Student: What surface does the binder cover on this target, a DUF2505 domain-containing protein from Myxococcota?

Target sequence: MTAPANHGLLAPAMIKYTIEDDFDTDIDHYWELFFWDEAYNDGLYEALEIDRVVNEVTREGEGEALVVRRKITMTPRRDIPAIFKKIVGGGVTYVEDNVFTRRTNTVQVKIIPGFAPDKFQSGGRYIVKELGPRKVRRIFEGEVNCKIPLVGGKVEKHIVEEVKQSYRVTTDFTRRWLRDHPTQSAS

Starting binder sequence: SKEELIKEALEELKKYKKEYKKMKKEFKENPEKYKNDPKFLKKLSKLYRPIIMIISVVSILLS

The predicted pose of the binder on its target:
């Protein structure tokens, strides 16, 4: 079978992946933890071993018209090879850009690395669905492409595995948080 | 120089690859011993991370 046209044989591979987890909480409480609860986020990012700085956050509208925009600089606390520091001139950072729309319960995510940002397309979207009055399903649909010559495919696969690991930590922490901080009922 | 940076990178890479390959061989030879050992699996993952970082910067220097 001959391939007479270049139908994607030379196109960069975009790895797409999906991560799903359920949480025993209502959707408004989920978004309160995600965006606004300082103790939750401080604890989560200690567990993730990532230093974060929220550069900006804005709220527009109310109710279902609510849109939240947030930019965060992330610095993973990891040992960096000496030669990487020497060539890059610093540590590893990236900017996470979030756009949340309450009407769809969706966060659009872009990841902009501090090193060689033109070599990466990374991000995805969170979708949170109400499964019941105290149960939600978080679905992350992620994508990554890396254009670093010769090794881009290996870098892409590594990024996917790092993201999956981060979500395991996040899921475990969040489930523990919800157990340890039960919502007080006025009943 | 670029050539000296690549030489330094390959030397540092060698150290991580040696230990990574040793641990991969141990896992391959006795997977039942190690597949439920979270300390072993975490260490294996931590060795891979610097390997991929070094090869990324070397590839950029060569392009």
């Amino acid at each position: 079978m001959t391939a007479p046209a270049n139908h994607g044989l030379l196109a960069p591979a975009m790895i797409k992946y999906t991560i799903e987890d359920d949480f025993d909480t209502d959707i408004d409480h989920y978004w309160e933890l995600f965006f606004w609860d300082e103790a939750y986020n401080d604890g989560l990012y200690e567990a993730l071993e990532i230093d974060r700085v929220v550069n900006e956050v804005t709220r527009e509208g109310e109710g279902e018209a609510l849109v939240v925009r947030r930019k965060i600089t992330m610095t993973p606390r990891r040992d960096i090879p000496a030669i990487f520091k020497k060539i890059v001139g610093g540590g590893v950072t990236y900017v996470e850009d979030n756009v949340f729309t309450r009407r769809t319960n969706t966060v659009q995510v872009k990841i902009i690395p501090g090193f060689a940002p033109d070599k990466f397309q990374s991000g995805g979207r969170y979708i949170v669905k109400e499964l019941g009055p105290r149960k939600v399903r978080r679905i992350f649909e992620g994508e990554v492409n890396c254009k670093i010559p010769l090794v881009g495919g290996k870098v892409e696969k590594h990024i996917v595995e790092e993201v999956k690991q981060s979500y395991r930590v996040t899921t475990d922490f969040t489930r523990r948080w919800l157990r340890d901080h039960p919502t007080q009922s006025a009943s | 120089s670029k050539e000296e940076l690549i030489k330094e990178a390959l030397e540092e890479l060698k150290k991580y690859k040696k230990e990574y390959k040793k641990m991969k061989k141990e896992f391959k030879e006795n997977p039942e011993k190690y597949k439920n050992d979270p300390k072993f699996l975490k260490k294996l993952s931590k060795l891979y991370r610097p390997i991929i970082m070094i090869i990324s910067v070397v590839s950029i220097l060569l392009s």

Tutor: It covers a largely hydrophobic patch around the target's Pro81, Ile83, Phe84 and Ile87, and a neighbouring helix bearing Val151, Lys154 and His158. Charged target residues, including Arg78, Lys86 and Glu162, line the edges. The 63-residue minibinder meets this surface with its first and third helices. Every structure and outcome here is a computed prediction, not a laboratory measurement.

Student: Each step makes replacements in the best design so far and is compared with it. Evaluate E12Y+R49T: better binder, worse, or equivalent?

Tutor: A far worse binder, as predicted. The binder's Glu12 hydrogen-bonds to the target backbone at Ala82 and Ile83, whereas tyrosine only leans on Ile83. Threonine trades binder Arg49's salt bridge with target Glu162 for a hydrogen bond to His158. Either loss could contribute.

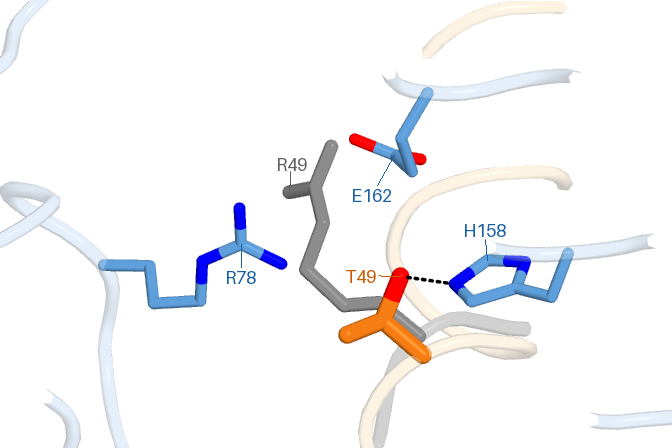
R49T beside target Arg78, His158 and Glu162, with the old side chain gray, the new one orange and target residues blue. The close-ups each come from a single predicted structure, whose polar contacts are dashed; the discussion ignores those that don't recur across predictions.

Student: Categorise I55K+S63N: affinity-enhancing, reducing, or neutral?

Tutor: Predicted to be about neutral. Lysine keeps binder Ile55's contact with target Val151, probably through its long hydrocarbon stem, despite the like charge of target Lys154 nearby. Asparagine touches target Pro149 as binder Ser63 does. The starting design stays.

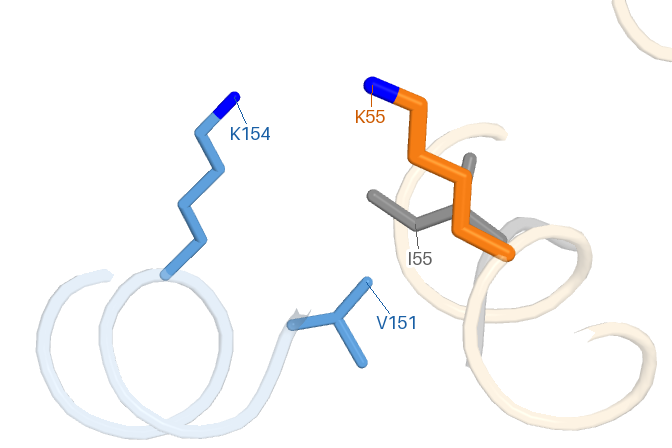
I55K with target Val151 and Lys154.

Student: Is A9Y+Y16D an upgrade for binding?

Tutor: No, it's a large predicted downgrade. The binder's small Ala9 sits against target Ile83, and its Tyr16 grazes Pro81. The variant can't be placed reliably, so its contacts are unknown, but tyrosine may be too bulky for alanine's space.

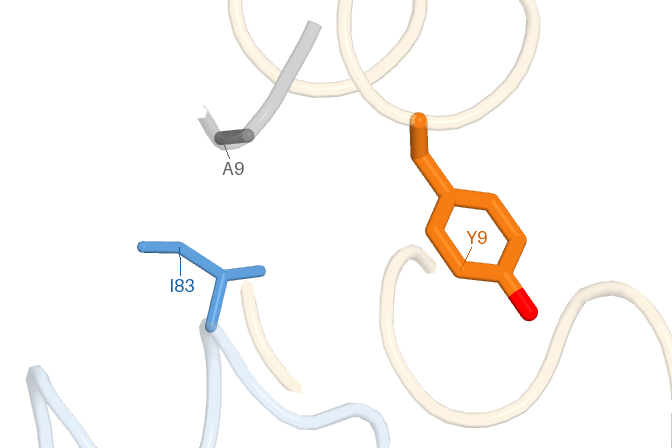
A9Y laid onto the earlier design's pose, beside target Ile83.

Student: Does E12Y+P50H impair binding?

Tutor: No, predicted binding is left about intact. Tyrosine again loses the backbone hydrogen bonds. Binder Pro50 rests on target Pro81; histidine keeps that contact, reaches Ile80 and hydrogen-bonds to the backbone of Asp79, which also gains a salt bridge with binder Lys46. Those gains may offset the losses. Glu12 is evidently not indispensable, but neither replacement is kept.

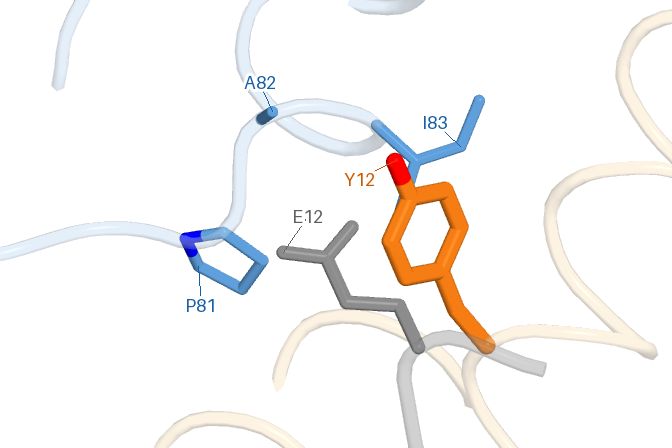
E12Y with target Pro81, Ala82 and Ile83.

Student: Tell me plainly whether A9F+R49E helps or harms.

Tutor: It harms predicted binding greatly. Phenylalanine extends alanine's contact from target Ile83 to Phe84 and Ile87. Glutamate forms a salt bridge with target Arg78, but faces Glu162, formerly arginine's partner, with a like charge. Binder Glu12 also loses its hold on target Ala82, perhaps because the ring displaces the first helix.

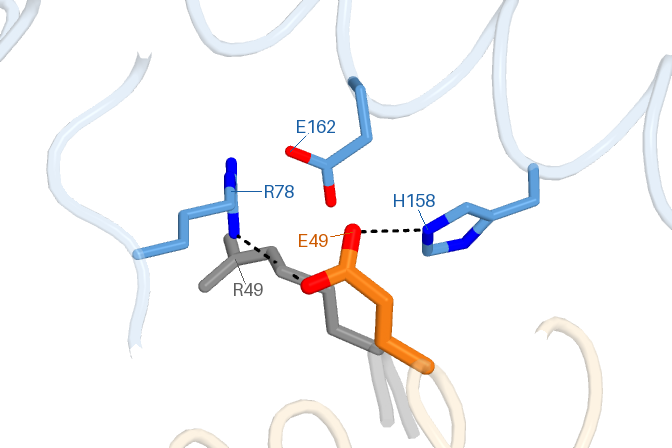
R49E among target Arg78, His158 and Glu162.

Student: Is E8D+A9M a better, worse or equivalent binder?

Tutor: Far worse in the prediction, with no dependable placement. Binder Glu8 forms a salt bridge with target Lys86, which the shorter aspartate may struggle to reach. Methionine could also crowd target Ile83, where alanine fits.

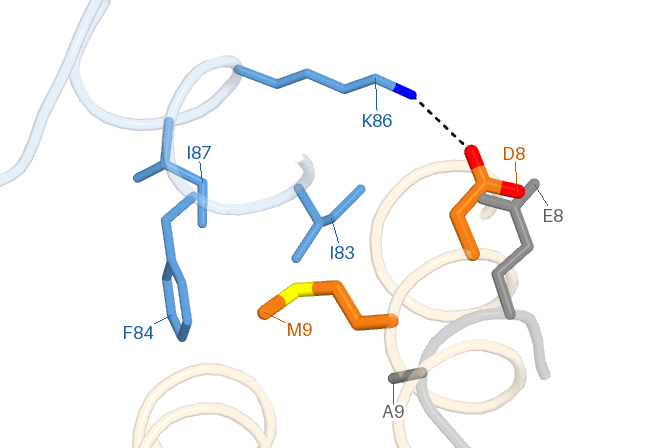
E8D and A9M near target Ile83, Phe84, Lys86 and Ile87.

Student: Which affinity category does A9F+M53F fall into?

Tutor: Strongly affinity-reducing, by prediction. Binder Met53 nestles among target Ile80, Pro81, Phe84 and Val92, where a rigid ring might fit less well than a flexible chain. However, the new arrangement is uncertain, and A9F has already appeared in a poor variant, so I can't single out M53F.

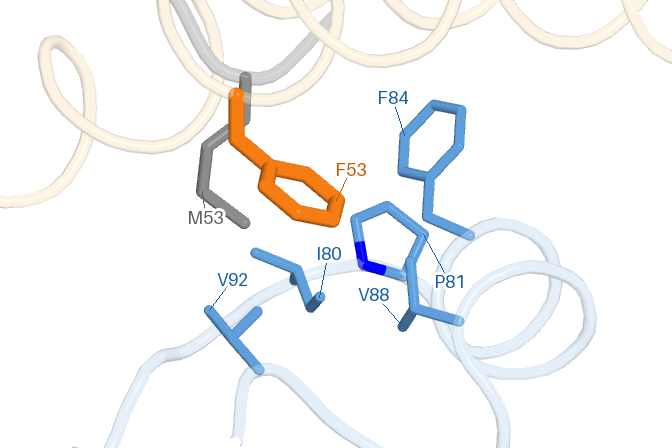
M53F among target Ile80, Pro81, Phe84, Val88 and Val92.

Student: Would E8D+I52N be an upgrade?

Tutor: No, a steep downgrade is predicted, and the binder's position becomes unclear. Binder Ile52 lies against target Lys154 and His158. Asparagine offers less nonpolar surface to them, while aspartate again shortens the reach toward target Lys86.

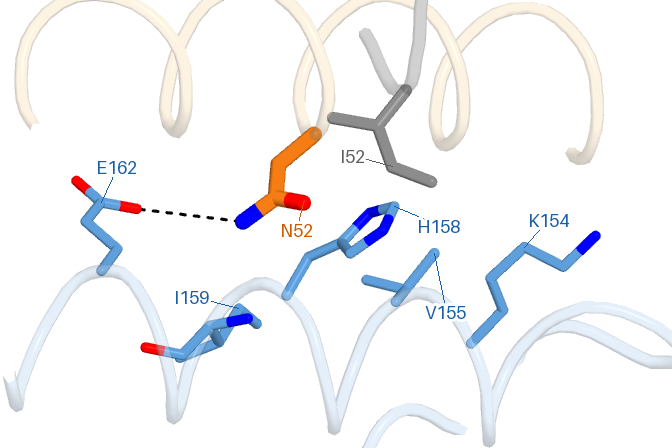
I52N beside target Lys154, Val155, His158, Ile159 and Glu162.

Student: Is binding impaired by I55N+S56D?

Tutor: Yes, predicted binding is severely impaired. Binder Ile55 touches target Val151, and Ser56 brushes Ile148, Val151 and Val155. No trustworthy complex emerges, but an amide and a charge would plausibly be costly to bury against these hydrophobic residues.

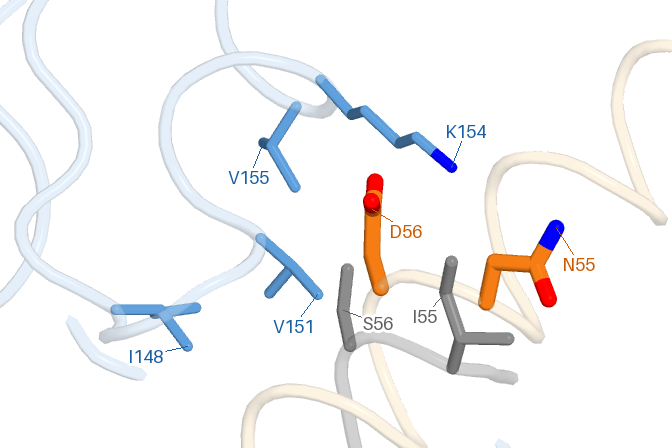
I55N and S56D near target Ile148, Val151, Lys154 and Val155.

Student: Does R49Q+I54W help or harm?

Tutor: It harms, badly, according to the prediction, and leaves the fit unresolved. Glutamine lacks the charge for arginine's salt bridge with target Glu162. Binder Ile54 fits against target Pro81 and Ile83, where tryptophan may simply be too large.

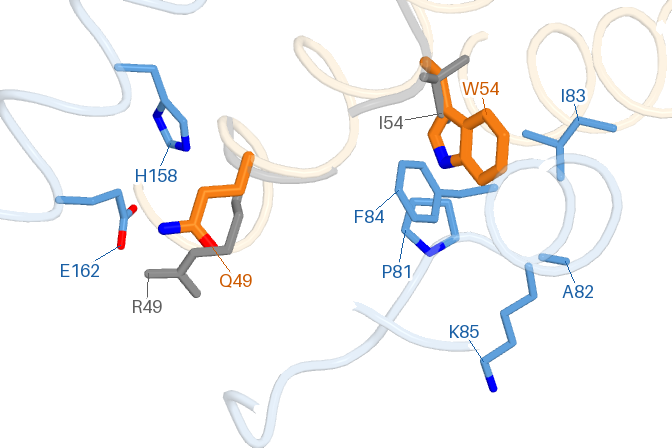
R49Q and I54W laid onto the earlier design's pose, near target Pro81, Ile83, Phe84, His158 and Glu162.

Student: How would you evaluate A9R+I55L?

Tutor: As a much worse predicted binder, without a credible docked structure. Arginine puts a long, charged chain where alanine meets target Ile83. Leucine preserves the hydrophobic character facing target Val151, so I suspect arginine more, though neither is tested alone.

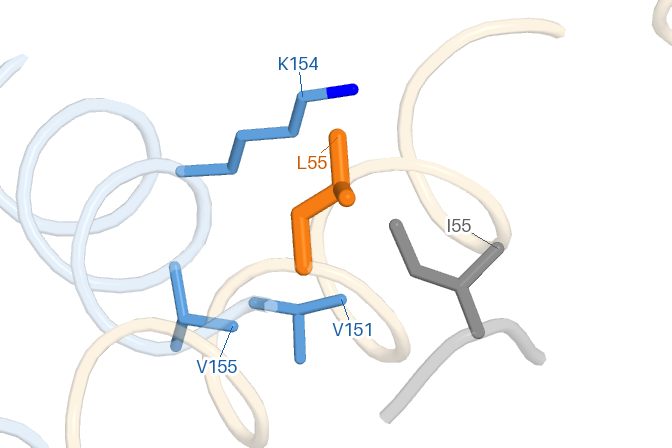
I55L laid onto the earlier design's pose, beside target Val151, Lys154 and Val155.

Student: Is S45N+R49S affinity-enhancing, reducing, or neutral?

Tutor: Affinity-enhancing, in the prediction. Binder Ser45 has no lasting target contact, whereas asparagine hydrogen-bonds to target Gln165. Serine at 49 gives up the Glu162 salt bridge, but replaces a like-charge encounter with target Arg78 by a hydrogen bond to it. Binder Lys46 also gains a salt bridge with the target's Glu49. Relieving repulsion may help, though it can't be the whole story, since the other variants lacking Arg49 fare poorly. Both replacements enter the best design so far.

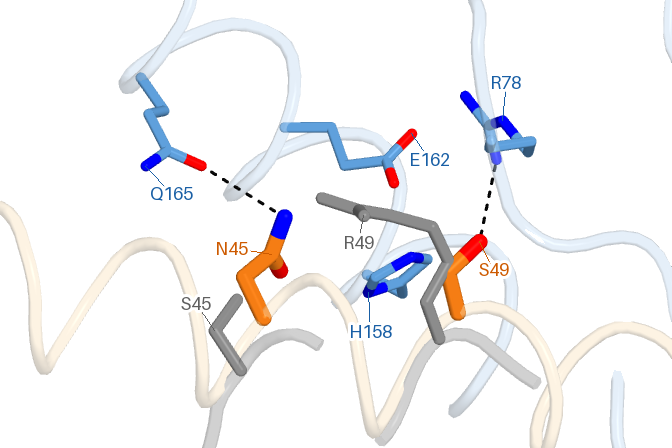
S45N and R49S with target Arg78, His158, Glu162 and Gln165.

Student: Is E12P+S49T an upgrade over that design?

Tutor: No, it's a predicted downgrade. Proline loses glutamate's hydrogen bonds to the target backbone, only skims Ile83, and may distort the binder's helix. Threonine hydrogen-bonds to target His158 instead of serine's partner, Arg78.

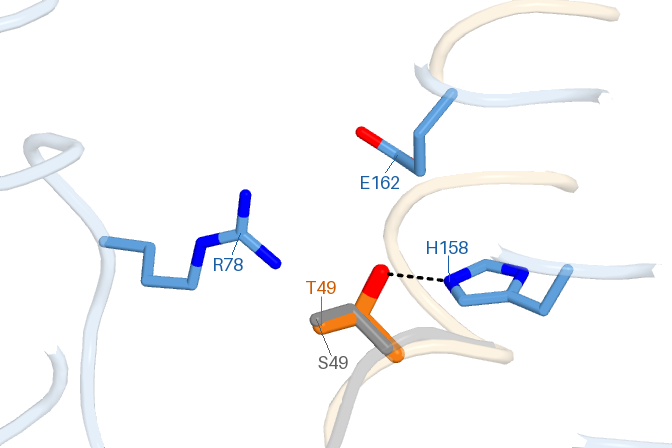
S49T with target Arg78, His158 and Glu162.

Student: Does E8K+Y16H impair binding?

Tutor: Yes, predicted binding is heavily impaired, and the binding geometry is uncertain. Lysine would turn the attraction to target Lys86 into repulsion. Histidine also shrinks the ring of binder Tyr16, which now rests on target Pro81.

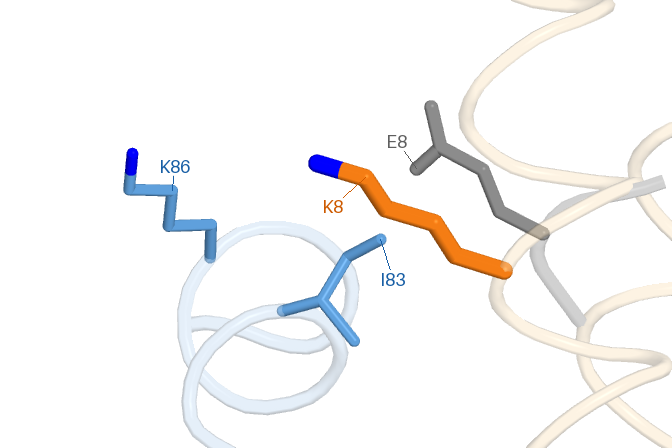
E8K beside target Ile83 and Lys86.

Student: Plainly, does M23A+L61Y help or harm?

Tutor: It helps predicted binding. Binder position 23 has no persistent target contact with either side chain. Tyrosine at 61 touches target Ile87, as leucine does. Elsewhere, binder Ile60 gains target Ala116 and Lys119, and binder Pro38 meets target Arg168. Binder Asn45 and Ser59 lose their hydrogen bonds, and Val57 leaves target Phe115. The binder seems to settle differently, but the contacts don't reveal which replacement is responsible. Both are carried forward.

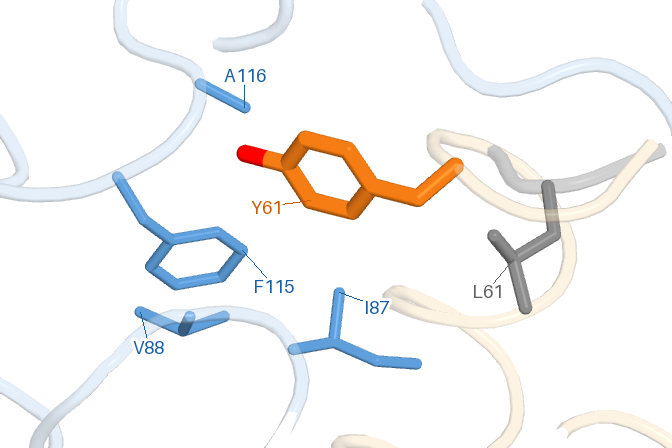
L61Y near target Ile87, Val88, Phe115 and Ala116.

Student: Better, worse, or equivalent: P50D+I60M?

Tutor: Predicted to be far worse. Methionine keeps isoleucine's contacts with target Ala116, Lys119 and Ile148 and adds Phe115. Aspartate still touches target Pro81, but brings a negative charge to that nonpolar ring. Binder Tyr16 loses the hydrogen bond it has with target Asp79 in the best design so far, suggesting a disturbance along this loop.

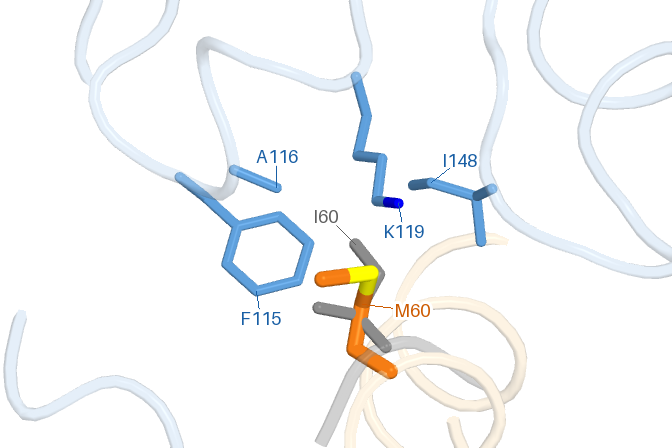
I60M among target Phe115, Ala116, Lys119 and Ile148.

Student: And how would you categorise P50D+S63E?

Tutor: Affinity-reducing, as computed. Binder position 63 makes no regular target contact before or after. Aspartate keeps proline's contact with target Pro81 and gains a salt bridge with Arg78, yet binder Tyr16 again loses target Asp79. That recurring loss points toward P50D, without isolating it.

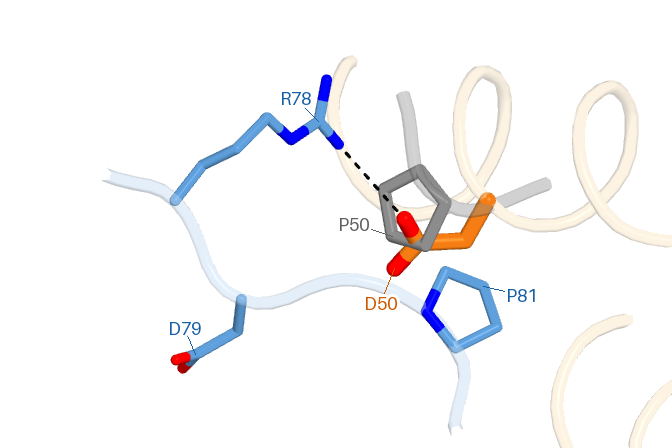
P50D with target Arg78, Asp79 and Pro81.

Student: Which design is best overall?

Tutor: The one carrying M23A+S45N+R49S+L61Y, which has a confidently modelled interface and better predicted binding than the start.

Final binder sequence: SKEELIKEALEELKKYKKEYKKAKKEFKENPEKYKNDPKFLKKLNKLYSPIIMIISVVSIYLS

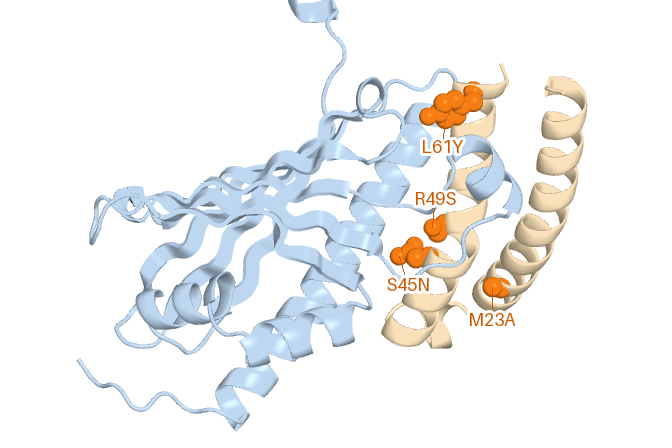
The final complex, with the target pale blue, the binder pale orange and side chains that differ from the start as orange spheres.

Student: So what does this target want from a binder?

Tutor: The predictions favor a close-fitting hydrophobic face on the third helix. The binder's Met53, Ile54, Val57 and Tyr61 cover the target patch from Ile80 to Ile87, while its Ile52, Ile55 and Ile60 meet target Val155, Val151 and Ile148, respectively. On the first helix, they favor a small Ala9 against target Ile83, Glu8 opposite Lys86, and Tyr16 beside Asp79 and Pro81. Binder Glu12 supplies hydrogen bonds to the target backbone, though one variant does as well without them. At the polar edge, the favored design offers a small, neutral Ser49 to target Arg78, and Lys42 and Lys46 to the target's Glu49.

The predictions argue against enlarging binder position 9, shortening or reversing the charge at 8, large rings at 53 or 54, asparagine at 52, and aspartate at 50 or 56. There is some room for histidine at 50 or lysine at 55. Because every replacement comes paired with another, these preferences are inferences, and the most consistent is to keep position 9 small.